Mutations in a nanobody designed against an actinomycete ABM domain-containing protein

The target was an ABM domain-containing protein from Actinomycetes.

Target sequence: MVVFVNKLTLIGAAEDLESRYAKVAEYMRTRPGLVSYVLSRSQKDPSTYYNIAEWTDEESFRAALQEPEFRSRLDRLTGVIKGEPHLTEPVLRYDAAN

Starting nanobody, numbered sequentially along the chain: EVQLQASGGGFVQPGGSLRLSCAASGADLSRFWMGWFRQAPGKEREFVSAISTPKGTRHYYADSVKGRFTISRDNSKNTVYLQMNSLRAEDTATYYCAWWGVDDDGTLYTYWGQGTQVTVSS

Backbone model:
């Protein structure tokens, strides 16, 4: 289990980020090993977003990120955001059951 | 320092063939994905073809080139090839080779080669 956390700083329009990220997410959720994701916008600083994605393992994450279709969609975010990515291992985790 | 040398571009008539090659030096690139992108004047750079790492035998093609282009790699020469058959005017572009991987923080990074011009004209 790995959690990818990427702090995204807007350098373009927020509408461009959100629409282009939606295309990334459309592909991402078809990839083996994706468990969940959220793209969140900071309430105090609207120029800051967080992309948080949970993957079953690091290998699945790395394989997905390198595929040409995923890469092509990611490349469209160039000039829209500056990322500060971190690939992390969960230390504590709780899921409230529905 | 990684250096990528692309070659094999040129002038060709419609229906003709060219073979592009891209040799790498400065690192063991057998663990990277390799591929080709192209950019025509006034257009954005677009994906053409990719080949996975050495264990993977997966070959990827843009829809516009499927059945006409074939990608291959020779790890002993650190080289990727693109065989382009049945060339059309719309294939005219600068072709760039690229090698990419993912770092420890999860960043996709790319090494770009110099472009090679392919011109398809009667």
């Amino acid at each position: 289990m790995v959690v990818f956390v990427n702090k995204l700083t807007l350098i373009g329009a927020a509408e461009d980020l959100e629409s282009r990220y939606a295309k990334v997410a459309e592909y991402m959720r078809t990839r083996p090993g994706l468990v969940s994701y959220v793209l969140s916008r900071s309430q105090k600083d609207p120029s800051t977003y967080y992309n948080i994605a949970e993957w079953t393992d690091e290998e699945s994450f790395r394989a997905a990120l390198q595929e040409p279709e995923f890469r092509s969609r990611l490349d469209r975010l160039t000039g829209v955001i500056k990322g500060e990515p971190h690939l992390t291992e969960p230390v504590l985790r709780y899921d409230a059951a529905n | 320092e990684v250096q990528l040398q692309a070659s094999g571009g040129g002038f060709v008539q419609p229906g003709g063939s060219l073979r592009l090659s891209c040799a790498a030096s400065g690192a063991d690139l057998s663990r990277f994905w390799m591929g080709w992108f192209r950019q025509a004047p006034g257009k954005e750079r677009e994906f053409v073809s990719a080949i996975s790492t050495p264990k993977g035998t997966r070959h990827y093609y843009a829809d516009s080139v499927k059945g006409r282009f074939t990608i291959s790699r020779d790890n002993s020469k650190n080289t990727v090839y693109l065989q382009m058959n049945s060339l059309r005017a719309e294939d005219t572009a600068t072709y760039y080779c690229a090698w990419w991987g993912v770092d420890d923080d999860g960043t996709l990074y790319t090494y770009w080669g110099q472009g090679t011009q392919v011109t398809v004209s009667s």

All structures and binding effects described here were computed, and none were measured.

Design 1 combined W33Y and M34S in CDR1 with T107E in CDR3. Trp33 had rested against target Gln66, Glu67 and Pro68, Met34 had no lasting contact, and Thr107 had grazed target Pro85. The modelled interaction grew stronger, and this design became the current lead. Tyr33 kept Gln66 and Pro68, while Glu107 settled against Pro85. Nanobody Arg45 and Arg58 gained salt bridges to target Asp75 and Glu67, respectively, although Arg45 also neared the like-charged target Arg71 and nanobody Leu108 left target Leu65. The added charge pairing may have helped, but no single mutation could be credited.

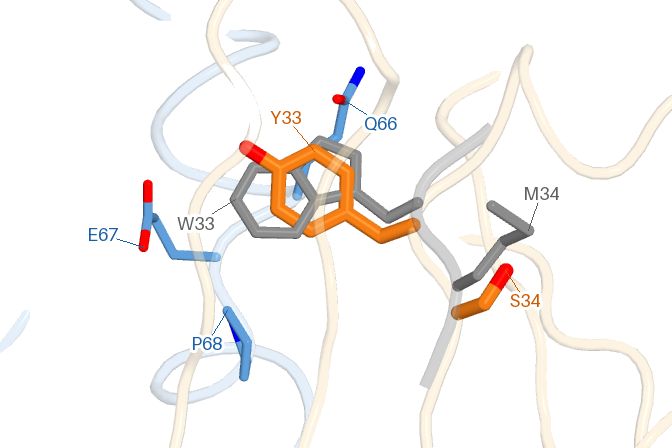
W33Y and M34S near target Gln66, Glu67 and Pro68, with old side chains gray, new ones orange and target residues blue. Only one of the repeated predictions is pictured each time, with dashes for its possible hydrogen bonds; the text follows the consensus of the predictions, so the two can differ.

Design 2 introduced T57P at a CDR2 position with no steady target contact. The modelled interaction was essentially unchanged, and the current lead was kept. Proline made no contact either, and its backbone restriction was apparently tolerated.

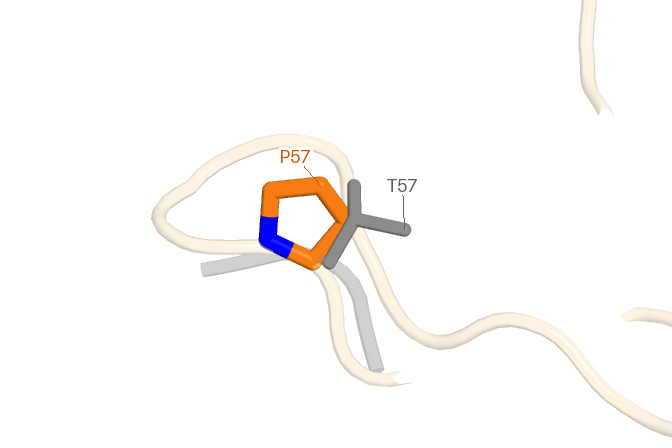
T57P, with no target residue close enough to be drawn.

Design 3 carried V102N, E107M and L108K in CDR3. Val102 had lain against target Arg62 and Leu65, with a backbone hydrogen bond to Arg62. Glu107 had touched target Pro85, and Leu108 had nestled against target Phe70, Arg71 and Leu74. The modelled interaction became far weaker, and the mutations were discarded. No reliable binding pose emerged. Two hydrophobic contacts had been replaced with polar groups, including a positive charge beside Arg71, which plausibly contributed.

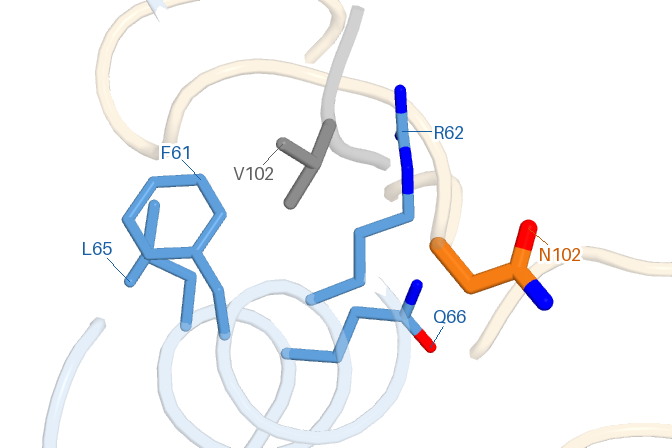
V102N laid onto the earlier design's pose, with target Phe61, Arg62, Leu65 and Gln66.

Design 4 made the CDR3 mutations V102D, E107Y and T110W. Val102 had contacted target Arg62 and Leu65, Glu107 had met target Pro85, and Thr110 had hydrogen-bonded to target Arg71. This set weakened the modelled interaction and was dropped. Asp102 formed a salt bridge with Arg62 and a hydrogen bond to target Gln66, Tyr107 stayed on Pro85, and Trp110 leaned on Arg71 without the hydrogen bond. However, nanobody Asp104 lost its own salt bridge to Arg62, and nanobody Phe37 left Arg71. The new contacts seemed largely to displace existing ones.

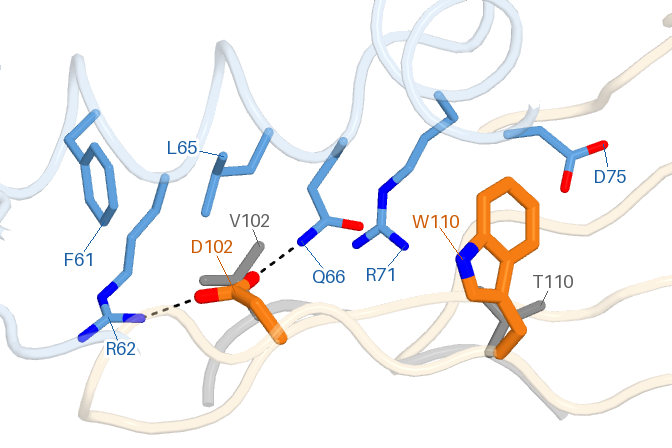
V102D and T110W with target Phe61, Arg62, Leu65, Gln66, Arg71 and Asp75.

In design 5, CDR3 received D105A, G106Q and L108V. Asp105 had formed a backbone-to-backbone hydrogen bond with target Leu87, Gly106 had skimmed target Phe4, Phe61, Leu65, Pro85 and Leu87, and Leu108 had sat against target Phe70, Arg71 and Leu74. A much weaker modelled interaction resulted, so the current lead stood. The nanobody could not be placed with confidence. Glutamine may have crowded the space around the glycine, and valine may have been too short to replace leucine.

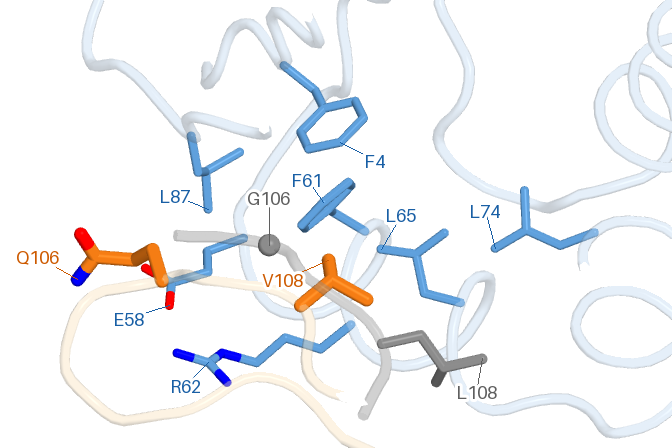
L108V and G106Q with target Phe4, Glu58, Phe61, Arg62, Leu65, Leu74 and Leu87.

Design 6 tested Y33K alone, replacing the CDR1 ring that lay against target Gln66 and Pro68. The modelled interaction weakened sharply, and lysine was not retained. No dependable pose was found. Aromatic rings stack well against proline, and a flexible, charged chain was probably a poor substitute, even with target Glu67 nearby.

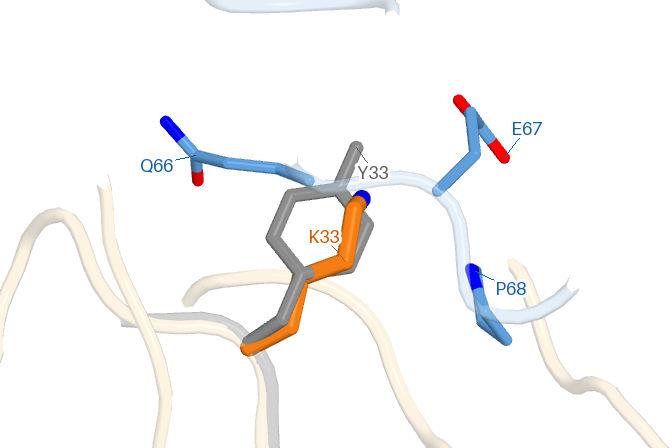
Y33K with target Gln66, Glu67 and Pro68.

Design 7 brought together D104F, D105N and E107V in CDR3. Asp104 had formed a salt bridge with target Arg62, Asp105 a backbone hydrogen bond with target Leu87, and Glu107 a contact with target Pro85. The modelled interaction was weaker, leaving the current lead in place. Phe104 bonded to Arg62 through its backbone, Asn105 only brushed the target, and Val107 still met Pro85. Losing the salt bridge and the Leu87 bond could have accounted for the decline.

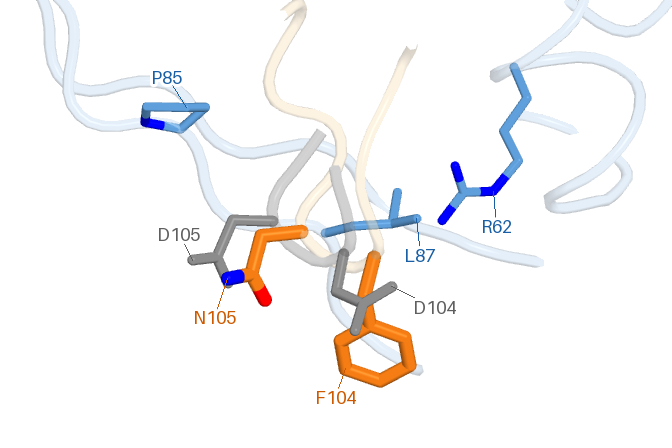
D105N and D104F with target Arg62, Pro85 and Leu87.

Design 8 made the single mutation Y33S, again at the tyrosine touching target Gln66 and Pro68. The modelled interaction was far weaker, and tyrosine stayed. Ser33 hydrogen-bonded to the backbone of Gln66 but no longer reached Pro68. One polar bond apparently could not replace the ring's broad contact.

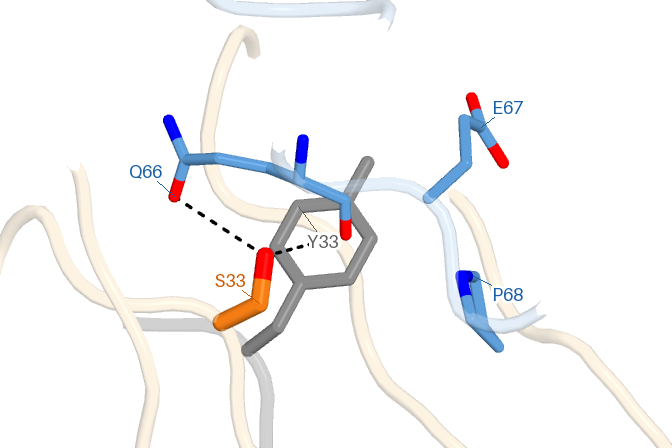
Y33S with target Gln66, Glu67 and Pro68.

Design 9 placed P54I in CDR2, where the proline had no persistent target contact. Little changed in the modelled interaction, and the mutation was not carried forward. Isoleucine also stayed clear of the target, so its hydrophobic surface presumably had nothing to engage.

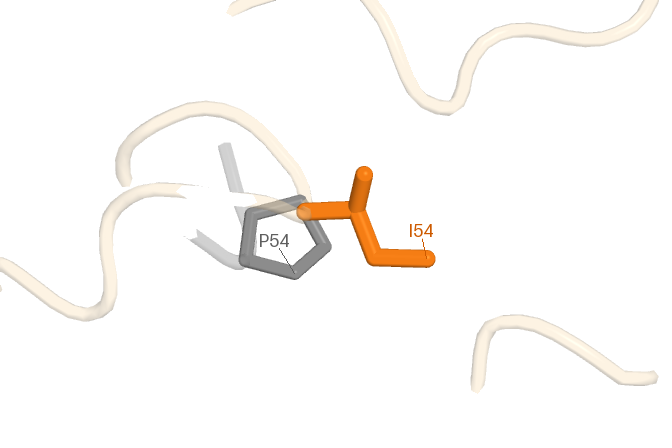
P54I, with no target residue near enough to be shown.

Design 10 comprised V102T, G106A and L108R in CDR3. Val102 had touched target Arg62 and Leu65, Gly106 had lain lightly over the patch around target Phe4 and Phe61, and Leu108 had contacted target Phe70, Arg71 and Leu74. The modelled interaction weakened greatly, and the current lead was retained. The prediction gave no trustworthy pose. Arginine beside Arg71 was a plausible cause, though a hydroxyl at 102 or a methyl at 106 may also have fitted poorly.

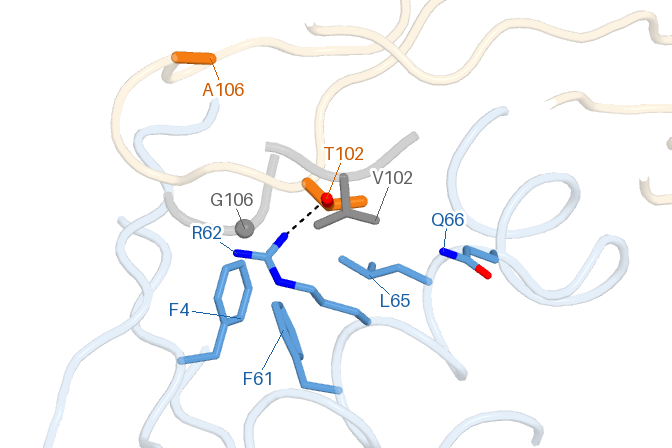
V102T and G106A with target Phe4, Phe61, Arg62, Leu65 and Gln66.

Design 11 introduced Y109I at a CDR3 residue with no steady target contact. The modelled interaction strengthened, making this the current lead. Ile109 did not engage the target either, so the contacts did not explain the gain. The branched side chain might have favored a useful loop conformation.

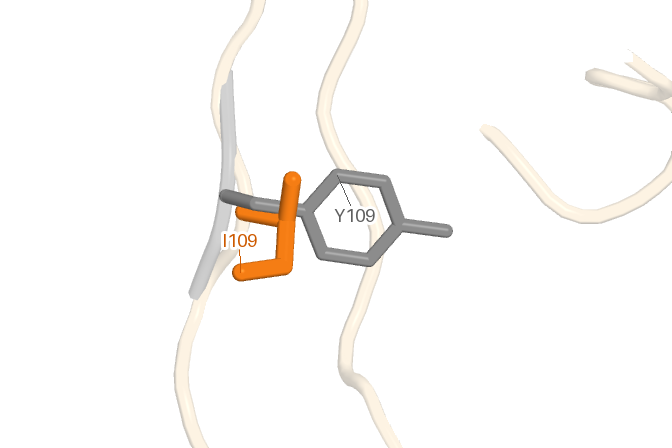
Y109I, with no target residue within drawing range.

Design 12 joined Y33A in CDR1 to W100I and L108E in CDR3. Tyr33 had touched target Gln66 and Pro68. Trp100 had covered both residues and target Arg71 while hydrogen-bonding to the Gln66 backbone, and Leu108 had adjoined target Phe70, Arg71 and Leu74. The modelled interaction became much weaker, and none of the mutations was kept. The pose was left uncertain. Removing two rings while putting a charge against hydrophobic residues probably dismantled much of the interface.

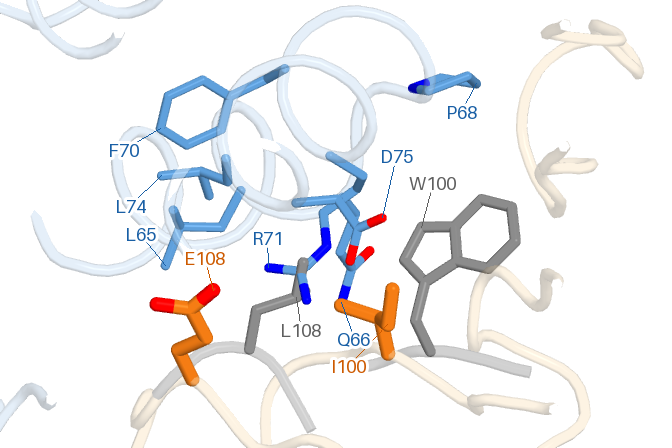
L108E and W100I with target Leu65, Gln66, Pro68, Phe70, Arg71, Leu74 and Asp75.

Design 13 contained W100Y, G101H and D105M in CDR3. Trp100 had spanned target Gln66, Pro68 and Arg71, Gly101 had no regular contact, and Asp105 had bonded to the backbone of target Leu87. A weaker modelled interaction left the current lead unchanged. Tyr100 lost Pro68 and the hydrogen bond to Gln66, which His101 only grazed. Met105 preserved the Leu87 bond and added contact with target His86. Elsewhere, nanobody Tyr33 left Pro68 and nanobody Arg45 lost its salt bridge to target Asp75. The losses suggested that tryptophan's larger ring and NH donor suited this site better.

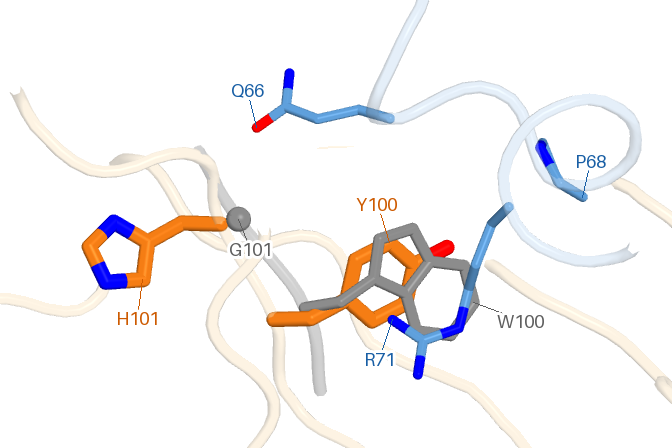
W100Y and G101H with target Gln66, Pro68 and Arg71.

Design 14 altered CDR3 with G101F, D104P and G106T. Gly101 had no lasting contact, Asp104 now only brushed target Arg62 and Leu87, and Gly106 had skimmed the patch around target Phe4 and Phe61. The modelled interaction was far weaker, and the design was set aside. Phe101 scarcely reached target Gln66, Pro104 made a backbone hydrogen bond to Arg62, and Thr106 pressed against target Glu58, Phe61, Arg62 and Leu87. Meanwhile, nanobody Asp105 lost its bond to Leu87, Trp100 its packing against Gln66, and Leu108 its contact with target Leu74. Added bulk and rigidity may have pushed the loop out of position.

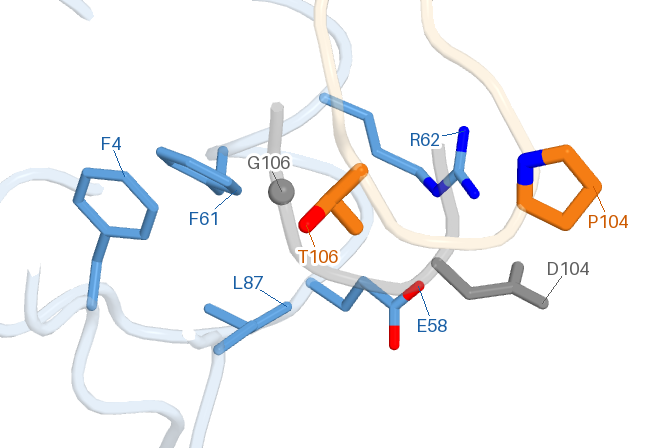
G106T and D104P with target Phe4, Glu58, Phe61, Arg62 and Leu87.

Design 15 tested Y33A by itself, removing the ring that touched target Gln66 and Pro68. The modelled interaction weakened, so tyrosine was retained. Ala33 reached only Gln66. Nanobody Val102 and Leu108 gained hydrophobic contacts, but Asp105 and Glu107 lost their hold on target Leu87 and Pro85. This again suggested a need for a ring at 33, although the contacts did not explain why alanine appeared less costly than serine.

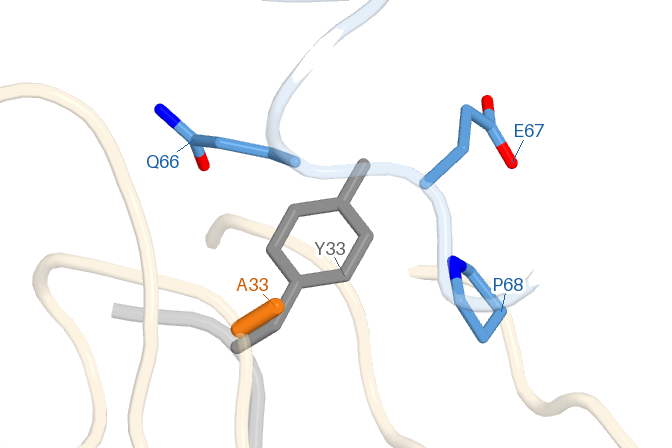
Y33A with target Gln66, Glu67 and Pro68.

Design 16 made the single CDR3 mutation L108W, where leucine had fitted against target Phe70, Arg71 and Leu74. The modelled interaction weakened severely, and leucine stayed. No convincing pose was obtained. Tryptophan was probably too large, suggesting that this site selected for shape as well as hydrophobicity.

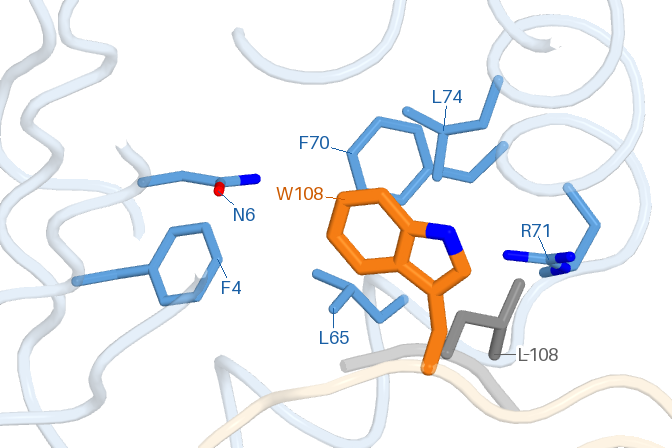
L108W with target Phe4, Asn6, Leu65, Phe70, Arg71 and Leu74.

Design 17 combined F32Y in CDR1, T57P in CDR2 and D103G in CDR3. Phe32 and Thr57 had no steady target contacts, while Asp103 had hydrogen-bonded to target Arg62 through its backbone. The modelled interaction got stronger, and this design became the current lead. Gly103 preserved the bond, Tyr32 and Pro57 stayed off the target, and nanobody Arg45 no longer sat close to target Arg71. Reduced repulsion or a more accommodating loop may have helped. T57P alone had been neutral earlier, but the individual contributions here were unresolved.

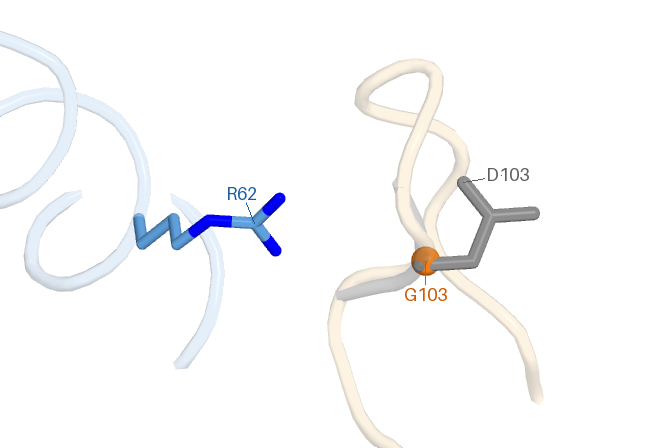
D103G with target Arg62.

Design 18 applied V102D, E107V and T110E to CDR3. Val102 had contacted target Arg62, Leu65 and Gln66, Glu107 had touched target Pro85, and Thr110 had rested against and hydrogen-bonded to target Arg71. The modelled interaction turned much weaker, and the current lead was kept. No pose could be assigned reliably. Although both new acids were near target arginines, the cost of partly burying their charges may have outweighed any attraction.

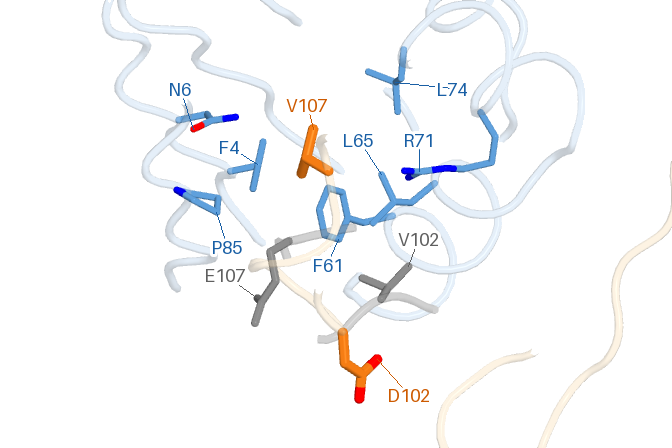
V102D and E107V with target Phe4, Asn6, Phe61, Leu65, Arg71, Leu74 and Pro85.

Design 17 was the best overall, carrying F32Y, W33Y, M34S, T57P, D103G, T107E and Y109I. Its interface was predicted with confidence, and its modelled interaction was far stronger than that of the starting nanobody.

Final sequence: EVQLQASGGGFVQPGGSLRLSCAASGADLSRYYSGWFRQAPGKEREFVSAISTPKGPRHYYADSVKGRFTISRDNSKNTVYLQMNSLRAEDTATYYCAWWGVGDDGELITYWGQGTQVTVSS

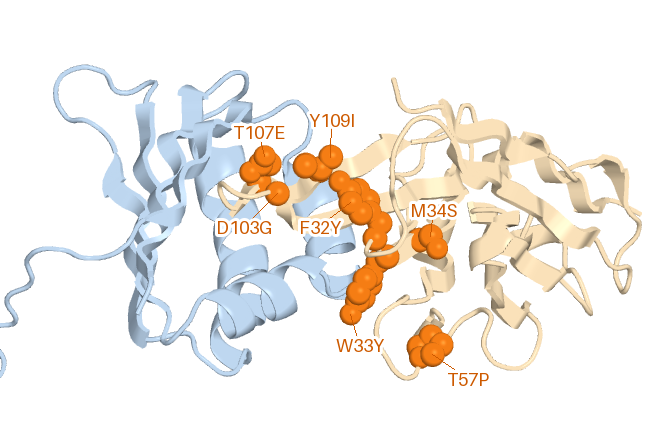
The final complex, with the target pale blue, the nanobody pale orange and side chains that differ from the start as orange spheres.

Overall, the predictions favored aromatic cover over the target's helical Gln66 and Pro68, provided by nanobody Tyr33 and Trp100, with Phe47, Ala50 and Tyr60 also surrounding the proline. They favored moderately sized aliphatic residues in CDR3, with Val102 against target Leu65 and Leu108 against target Phe70, Arg71 and Leu74. Polar anchoring came from nanobody Thr110 to target Arg71, and from the backbone of nanobody residues 102 and 103 to target Arg62 and of residue 105 to target Leu87. Nanobody Glu107 lay against target Pro85, while Glu44, Arg45 and Arg58 formed salt bridges with target Arg76, Asp75 and Glu67, respectively.

Single mutations argued against small or positively charged residues at nanobody position 33 and a bulky ring at 108. Combined mutations argued, less conclusively, against polar residues at 102, charges at 108, replacing Trp100 or Thr110, and adding side chains at Gly101 or Gly106. The predictions favored preserving this close fit, and the gain from Y109I showed that residues without direct target contact could also be worth varying.